Client: The target is an acylphosphatase-like domain-containing protein from a marine sediment metagenome: MVDKYVHIKVKGYVHGVGFRFYAIRYADKLNINGTVRNKYDGSVEIYAEGKEEDINKFIEVIRTGPRSAVIKEVIIDEYKKSRDYNTFDIIF

My starting nanobody, numbered sequentially along its chain, is: QVQLQESGGGLVQAGGSLRLSCAASGITISSFYLAWYRQTPGKQRERIAIINPEGDTYYVDSVKGRFTISRDDAKNTMYLQMNSLIPEDTAVYYCNLKREANGIPQEFWGRGTQVTVSS

This is the structural model for those sequences.
Amino acid sequence: MVDKYVHIKVKGYVHGVGFRFYAIRYADKLNINGTVRNKYDGSVEIYAEGKEEDINKFIEVIRTGPRSAVIKEVIIDEYKKSRDYNTFDIIF
Amino acid sequence: QVQLQESGGGLVQAGGSLRLSCAASGITISSFYLAWYRQTPGKQRERIAIINPEGDTYYVDSVKGRFTISRDDAKNTMYLQMNSLIPEDTAVYYCNLKREANGIPQEFWGRGTQVTVSS
């Protein structure tokens, strides 16, 4: 049952390092719906919706990042109203 | 006008193989992320395979090791090789192209091709 909704912004050297495929892989494993997007300010933006326990695990996976990423900051904001995602996809 | 033409679907016995093709016209696929989705009636569309312009791939666990996505940019076509098919693979399969060009997102979908796996 989906009961937690987070917006995640990842700052650092996070473009061109396989971050979006990394996010998809773990979202699929943890049954997370949402999106991942590169932003032109150099950050990665994620919307993630799922069970609270799985969202907490997903956040820790995102803080680790793929091997080539240099993560300087991860900003997490919980939101209250589901965006009704039913998949996890890369968007542009 | 951009068009995506899927082919290669049909009826196959369990354990068999199919190769799906998605031929693009009106646009060059080389800078696109290419994906295959599938959908059964009453269920949500599922992204099962994706390949980026550099050739990196990702598969969902249910098809990993059995399905292979590939791209042939010279032929402007992408493929899905499906081996060891099981009845649970029965679905409509859609090709999908997406990218950002000059800050503007672009996304195109095929019309879908039916794959039916009989036991």

Where does it sit?

Consultant: It covers a target helix bearing Arg20, Phe21, Ile24, Arg25 and Asp28, plus the stretch from Asn86 to Phe92. All three binder CDRs take part, along with framework residues Tyr37, Gln44 and Arg47. These structures and binding effects, however plausible, are computed rather than measured.

Client: Does p.Ile50Val/p.Asp56Val/p.Pro105Val make it a weaker binder?

Consultant: Yes, much weaker by prediction. The binder's Ile50 and Asp56, in CDR2, originally rest against target Phe21, and Pro105, in CDR3, against Phe92. The variant has no reliable placement, and no single mutation can be blamed.

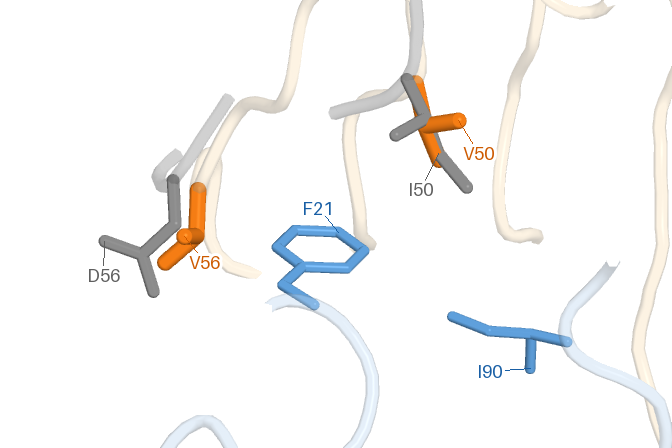
Close-up of p.Ile50Val/p.Asp56Val with target Phe21 and Ile90, showing old side chains in gray, new ones in orange and target residues in blue. Dashes in these pictures mark polar contacts in a single prediction; only those that persist from model to model count as bonds in the text.

Client: Does p.Tyr33Leu/p.Tyr58Phe/p.Lys98Thr weaken or strengthen the grip?

Consultant: It greatly weakens the predicted grip, leaving the position uncertain. Binder Tyr33, in CDR1, hydrogen-bonds to target Arg20, Tyr58 to Asp28, and Lys98 to the Ile90 backbone. Losing both tyrosine hydroxyls and the lysine's reach may remove these links together.

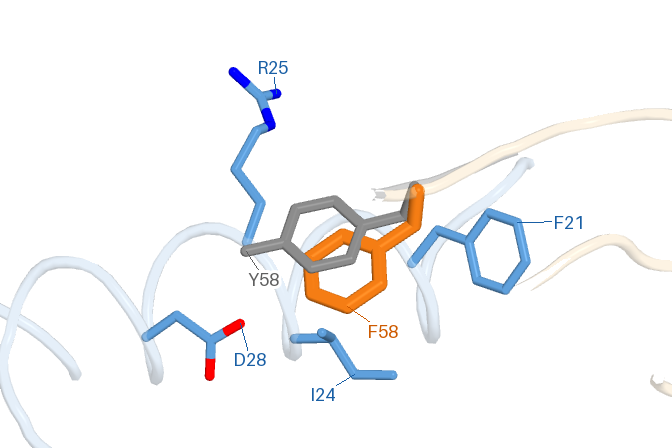
The p.Tyr58Phe mutation, laid onto the earlier pose, with target Phe21, Ile24, Arg25 and Asp28.

Client: How does p.Asp56Trp/p.Tyr58Phe/p.Lys98Leu change affinity?

Consultant: It probably lowers it sharply, and no dependable complex emerges. The binder again loses the groups that bond to target Asp28 and Ile90, while adding bulk beside Phe21. Any of these could contribute.

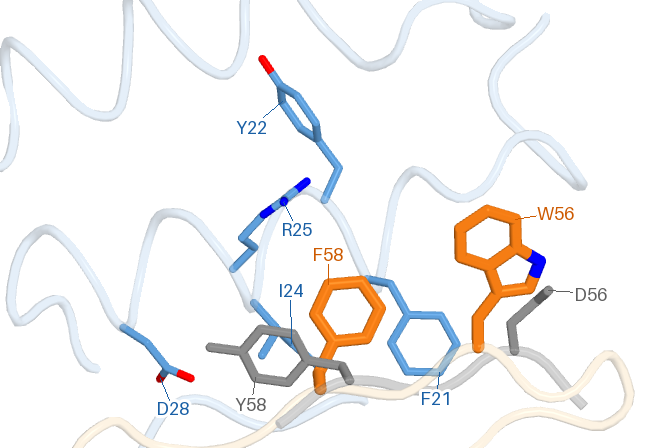
The p.Asp56Trp/p.Tyr58Phe mutations with target Phe21, Tyr22, Ile24, Arg25 and Asp28.

Client: Is p.Tyr33Ser/p.Asp56Glu/p.Arg99Met a weaker or stronger partner?

Consultant: Far weaker in the model, with no settled position. Binder Arg99 only grazes target Phe92, but Tyr33 lies against Phe21, Ile90 and Phe92. Losing that ring is a plausible cause, though it is not isolated.

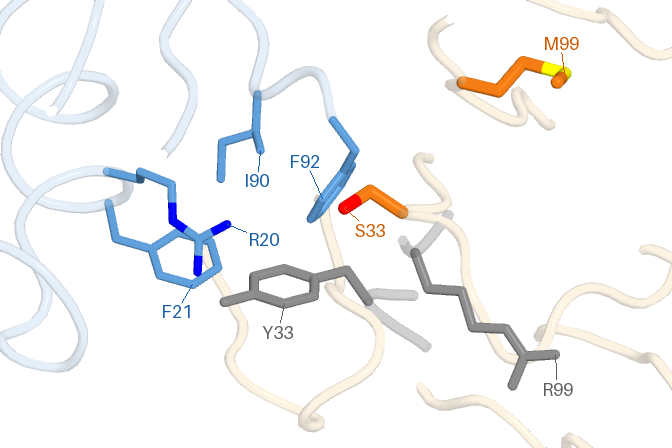
The p.Tyr33Ser/p.Arg99Met mutations with target Arg20, Phe21, Ile90 and Phe92.

Client: If p.Asn102Asp were made, would binding suffer?

Consultant: No, predicted binding holds about steady. Neither side chain at this CDR3 position keeps contact with the target, so the added charge seems to matter little. The starting design remains the parent sequence.

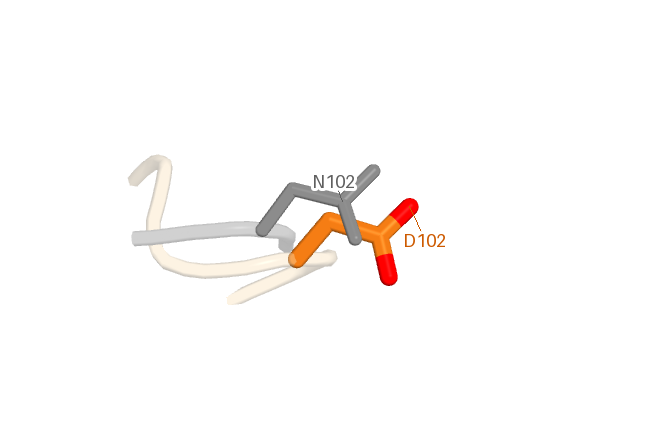
The p.Asn102Asp mutation, with no target residue close enough to draw.

Client: Does p.Asn52Leu/p.Asp56Leu/p.Pro105Tyr make it a weaker binder?

Consultant: Yes, far weaker by prediction. Two polar binder residues against target Phe21 turn hydrophobic, and the proline against Phe92 becomes aromatic. That might seem to suit two phenylalanines, yet the binder cannot be reliably placed.

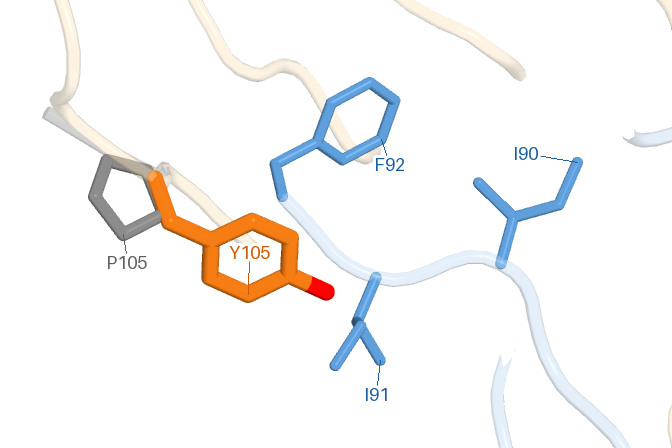
The p.Pro105Tyr mutation, laid onto the earlier pose, with target Ile90, Ile91 and Phe92.

Client: Does p.Asn52Leu alone weaken or strengthen the grip?

Consultant: It weakens the modelled grip severely, so it could account for the previous result by itself. Binder Asn52 leans on target Phe21, whereas leucine gives no trustworthy arrangement. A compact polar group may suit this part of CDR2 better.

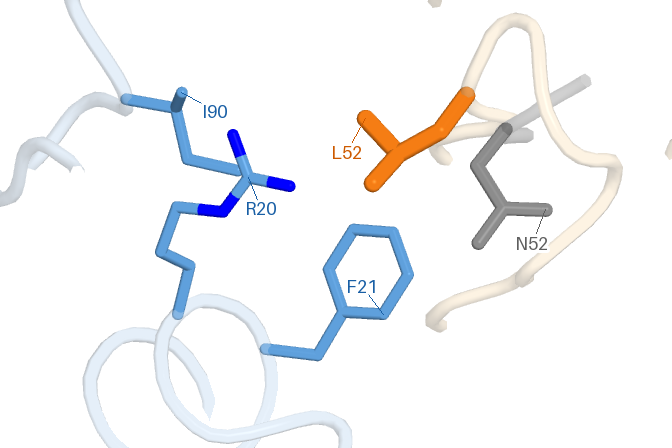
The p.Asn52Leu mutation with target Arg20, Phe21 and Ile90.

Client: How does p.Ile50Trp change affinity?

Consultant: It is expected to fall steeply. Binder Ile50 already meets target Phe21, and with tryptophan the complex is poorly defined. The large ring probably lacks room.

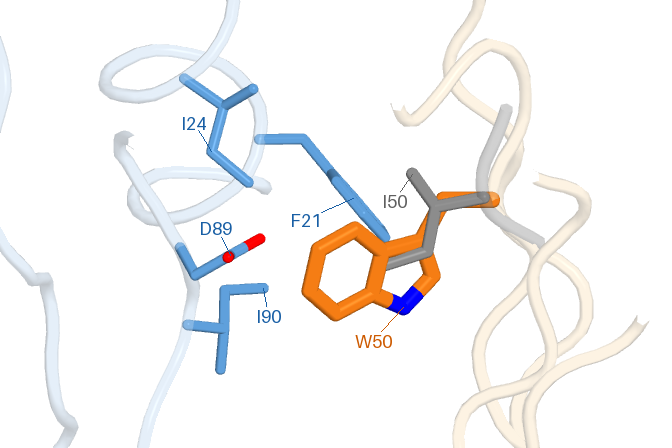
The p.Ile50Trp mutation with target Phe21, Ile24, Asp89 and Ile90.

Client: Is p.Ile50Ser a weaker or stronger partner?

Consultant: Stronger, the model suggests, and it becomes the parent sequence. Serine gives up isoleucine's packing on target Phe21 and only brushes Asp28, but the binder shifts. Its Tyr33 gains Ile24 while losing Phe92 and the Arg20 hydrogen bond. Its Lys98 reaches Phe21, and its Arg47 trades the Asp89 salt bridge for a backbone hydrogen bond to Thr87. The small side chain may allow a better overall seating.

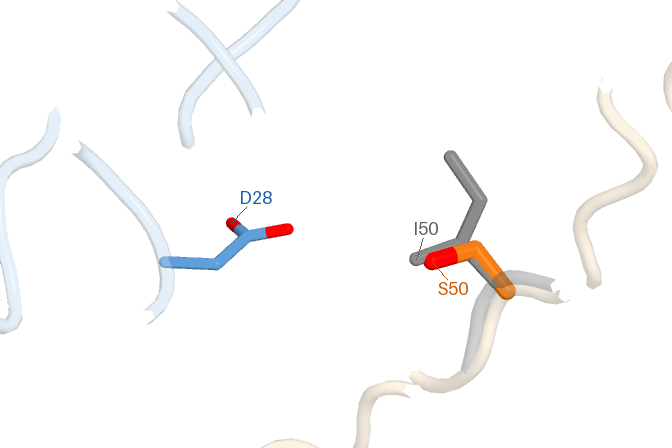
The p.Ile50Ser mutation with target Asp28, the old binder laid onto the new pose.

Client: If p.Tyr58Arg were made on that parent, would binding suffer?

Consultant: Yes, predicted binding suffers badly. Binder Tyr58 now rests on target Asp28, which arginine could in principle pair with, but no credible placement results. Its length, or repulsion from nearby target Arg25, may be responsible.

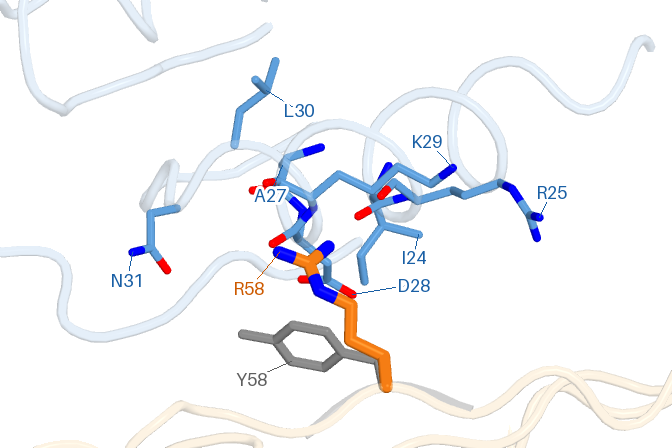
The p.Tyr58Arg mutation, laid onto the earlier pose, with target Ile24, Arg25, Asp28 and Asn31.

Client: Does p.Tyr33Val/p.Lys98Ile/p.Pro105Val make it a weaker binder?

Consultant: Yes, much weaker as computed, with the position unresolved. In the parent, Tyr33 covers target Phe21 and Ile24, Lys98 spans Phe21, Ile90 and Phe92, and Pro105 meets Phe92. These branched hydrophobic replacements may lack the necessary reach or shape.

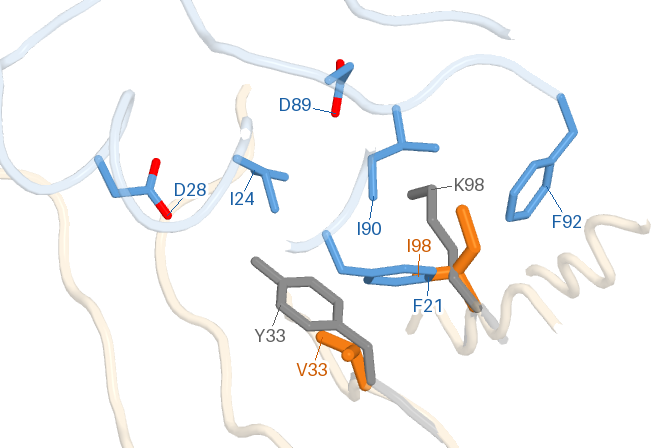
The p.Tyr33Val/p.Lys98Ile mutations, laid onto the earlier pose, with target Phe21, Ile24, Ile90 and Phe92.

Client: Does p.Arg99Leu/p.Glu100Gln/p.Pro105Val weaken or strengthen the grip?

Consultant: It greatly weakens the predicted grip, and no clear complex remains. Binder Arg99 has only glancing contacts, but Glu100 forms a salt bridge with target Arg20 that neutral glutamine cannot make. Losing proline may also loosen CDR3 near Phe92, and these effects cannot be separated.

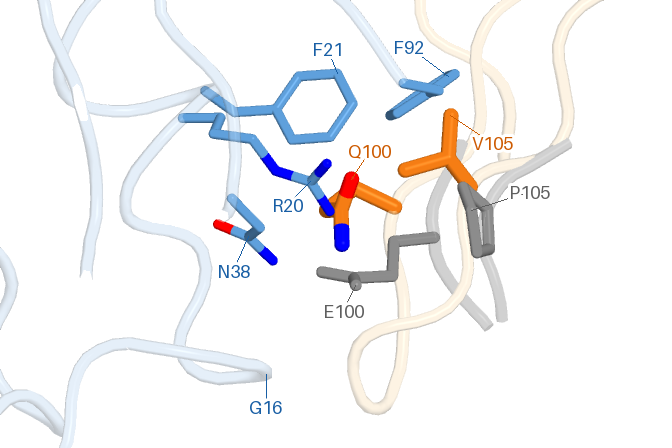
The p.Glu100Gln/p.Pro105Val mutations, laid onto the earlier pose, with target Arg20, Phe21 and Phe92.

Client: How does p.Asp56Gln/p.Arg99Leu/p.Glu107Ile change affinity?

Consultant: It probably drops a long way, with no reliable placement. In this parent, Asp56 forms a salt bridge with target Arg25, and Glu107, in CDR3, lies against Phe92. Three charges vanish together, so the cause is unclear, although every variant replacing binder Arg99 has fared poorly.

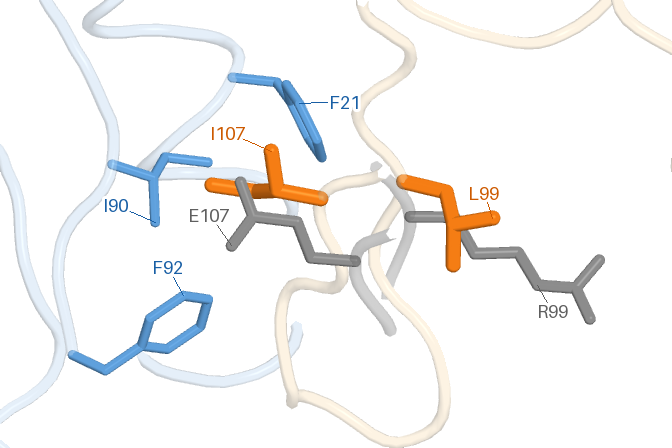
The p.Arg99Leu/p.Glu107Ile mutations with target Phe21, Ile90 and Phe92.

Client: Is p.Tyr58Ser/p.Asn102Asp/p.Glu107Asp a weaker or stronger partner?

Consultant: Far stronger, by prediction, and all three mutations enter the parent sequence. Where tyrosine simply rested on target Asp28, Ser58 hydrogen-bonds to it and touches Arg25. Binder Asp107 keeps the Phe92 contact, and Asp102 stays clear. Elsewhere, binder Asp61 gains a hydrogen bond to Asn31, Asn52 meets Phe21 and Glu100 meets Phe92, while Lys98 leaves Phe21. A small hydroxyl-bearing residue may let CDR2 fit the helix better, but the gain belongs to the trio.

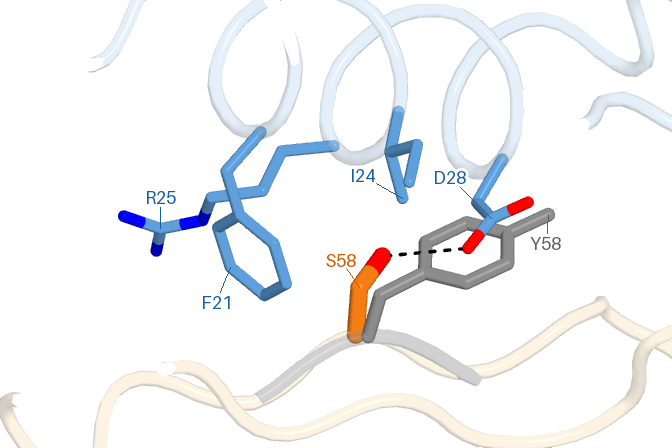
The p.Tyr58Ser mutation with target Phe21, Ile24, Arg25 and Asp28, the old binder laid onto the new pose.

Client: If p.Asp56Leu were made now, would binding suffer?

Consultant: No, it is expected to hold about steady. Binder Asp56 now only skims target Phe21 and Arg25. Leucine sits against both, but the extra contact brings no clear benefit, so the parent stays.

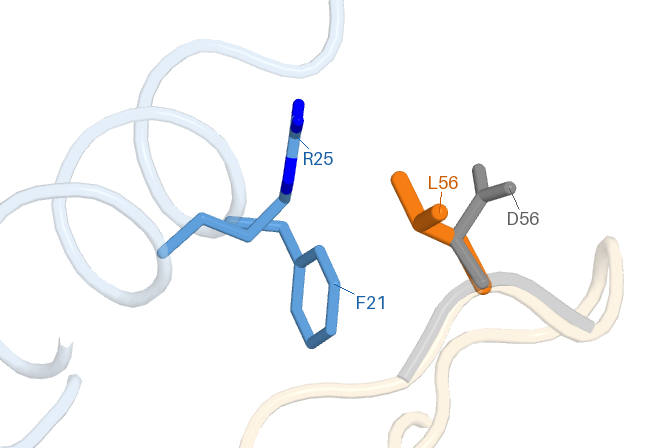
The p.Asp56Leu mutation with target Phe21 and Arg25.

Client: Does p.Asp56Glu make it a weaker binder?

Consultant: No, modelled binding is about unchanged. The longer acid reaches target Phe21 more fully but forms no salt bridge with Arg25. Position 56 seems tolerant in this parent, which keeps aspartate.

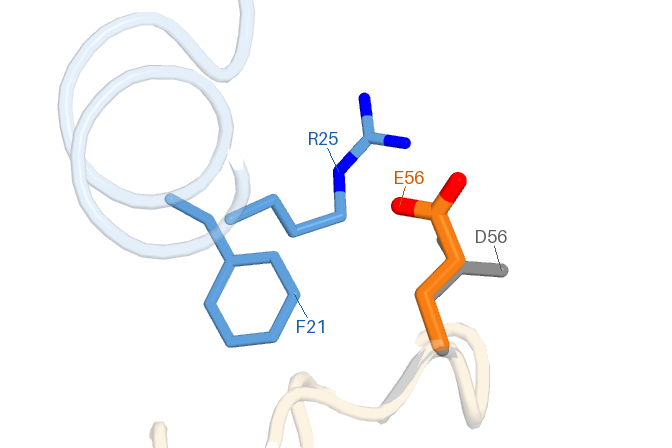
The p.Asp56Glu mutation with target Phe21 and Arg25.

Client: Does p.Asn52Asp weaken or strengthen the grip?

Consultant: Neither, the predicted grip is essentially the same, and asparagine stays. Aspartate preserves the contact with target Phe21, probably because it is similarly shaped and polar. Leucine's poor result came in a different parent, so that comparison is imperfect.

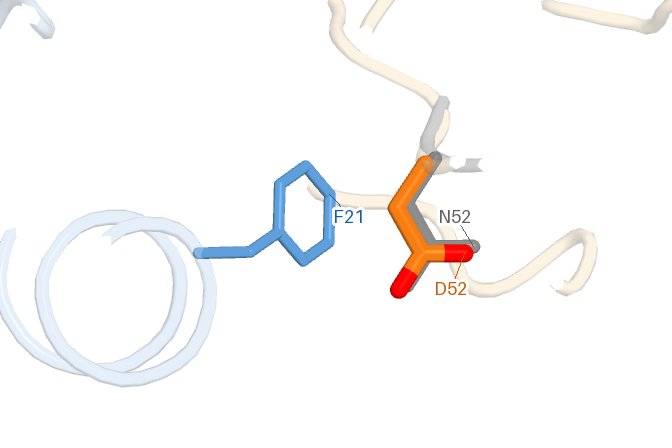
The p.Asn52Asp mutation with target Phe21.

Client: How does p.Tyr59Phe change affinity?

Consultant: It probably leaves it about unchanged. Either ring at this CDR2 position only brushes target Asp28, so the hydroxyl seems dispensable. The parent keeps tyrosine.

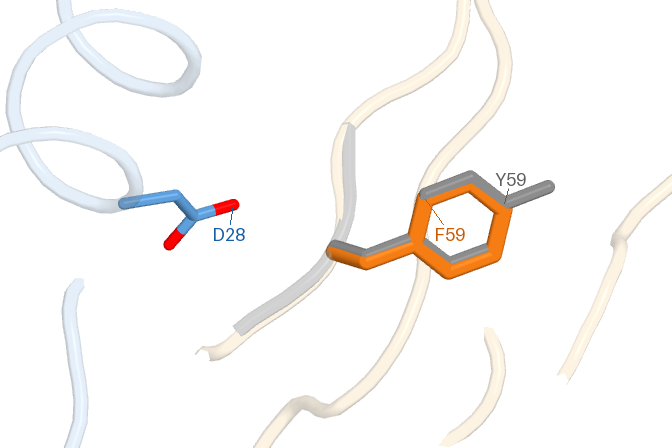
The p.Tyr59Phe mutation with target Asp28.

Client: Which design is best overall?

Consultant: The one carrying p.Ile50Ser/p.Tyr58Ser/p.Asn102Asp/p.Glu107Asp, with a confidently modelled interface and far better predicted binding than the start: QVQLQESGGGLVQAGGSLRLSCAASGITISSFYLAWYRQTPGKQRERIASINPEGDTSYVDSVKGRFTISRDDAKNTMYLQMNSLIPEDTAVYYCNLKREADGIPQDFWGRGTQVTVSS

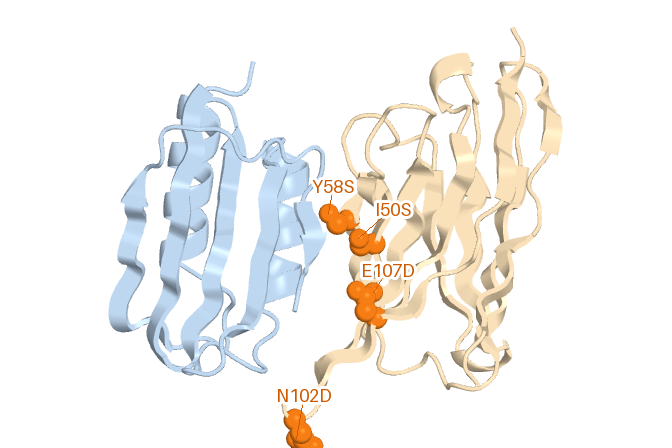
The whole final complex, with the target pale blue, the binder pale orange and side chains that differ from the start as orange spheres.

Client: What does this target want from a binder?

Consultant: The predictions favor covering its two phenylalanines and surrounding them with polar links. Target Phe21 takes the binder's aromatic Tyr33 and small, polar Ser50 and Asn52. Target Phe92 takes Lys98, Glu100, Pro105 and Asp107, with the long lysine also lying on Ile90.

Around these, the models favor an acid at binder position 100 for target Arg20, and Arg47 and the hydroxyl of Ser58 for Asp28. The framework matters too: Tyr37 hydrogen-bonds to target Asp89, Asp61 to Asn31, Gln44 to Asp84 and Asn86, and Arg47 to Thr87 and Phe88.

Binder positions 56, 59 and 102 tolerate some change. The predictions argue against tryptophan at 50, leucine at 52 and arginine at 58. Replacing Tyr33, Lys98, Arg99 or Pro105 also looks risky, though that evidence comes only from combined mutations. Overall, they favor small polar side chains in CDR2 over added hydrophobic bulk.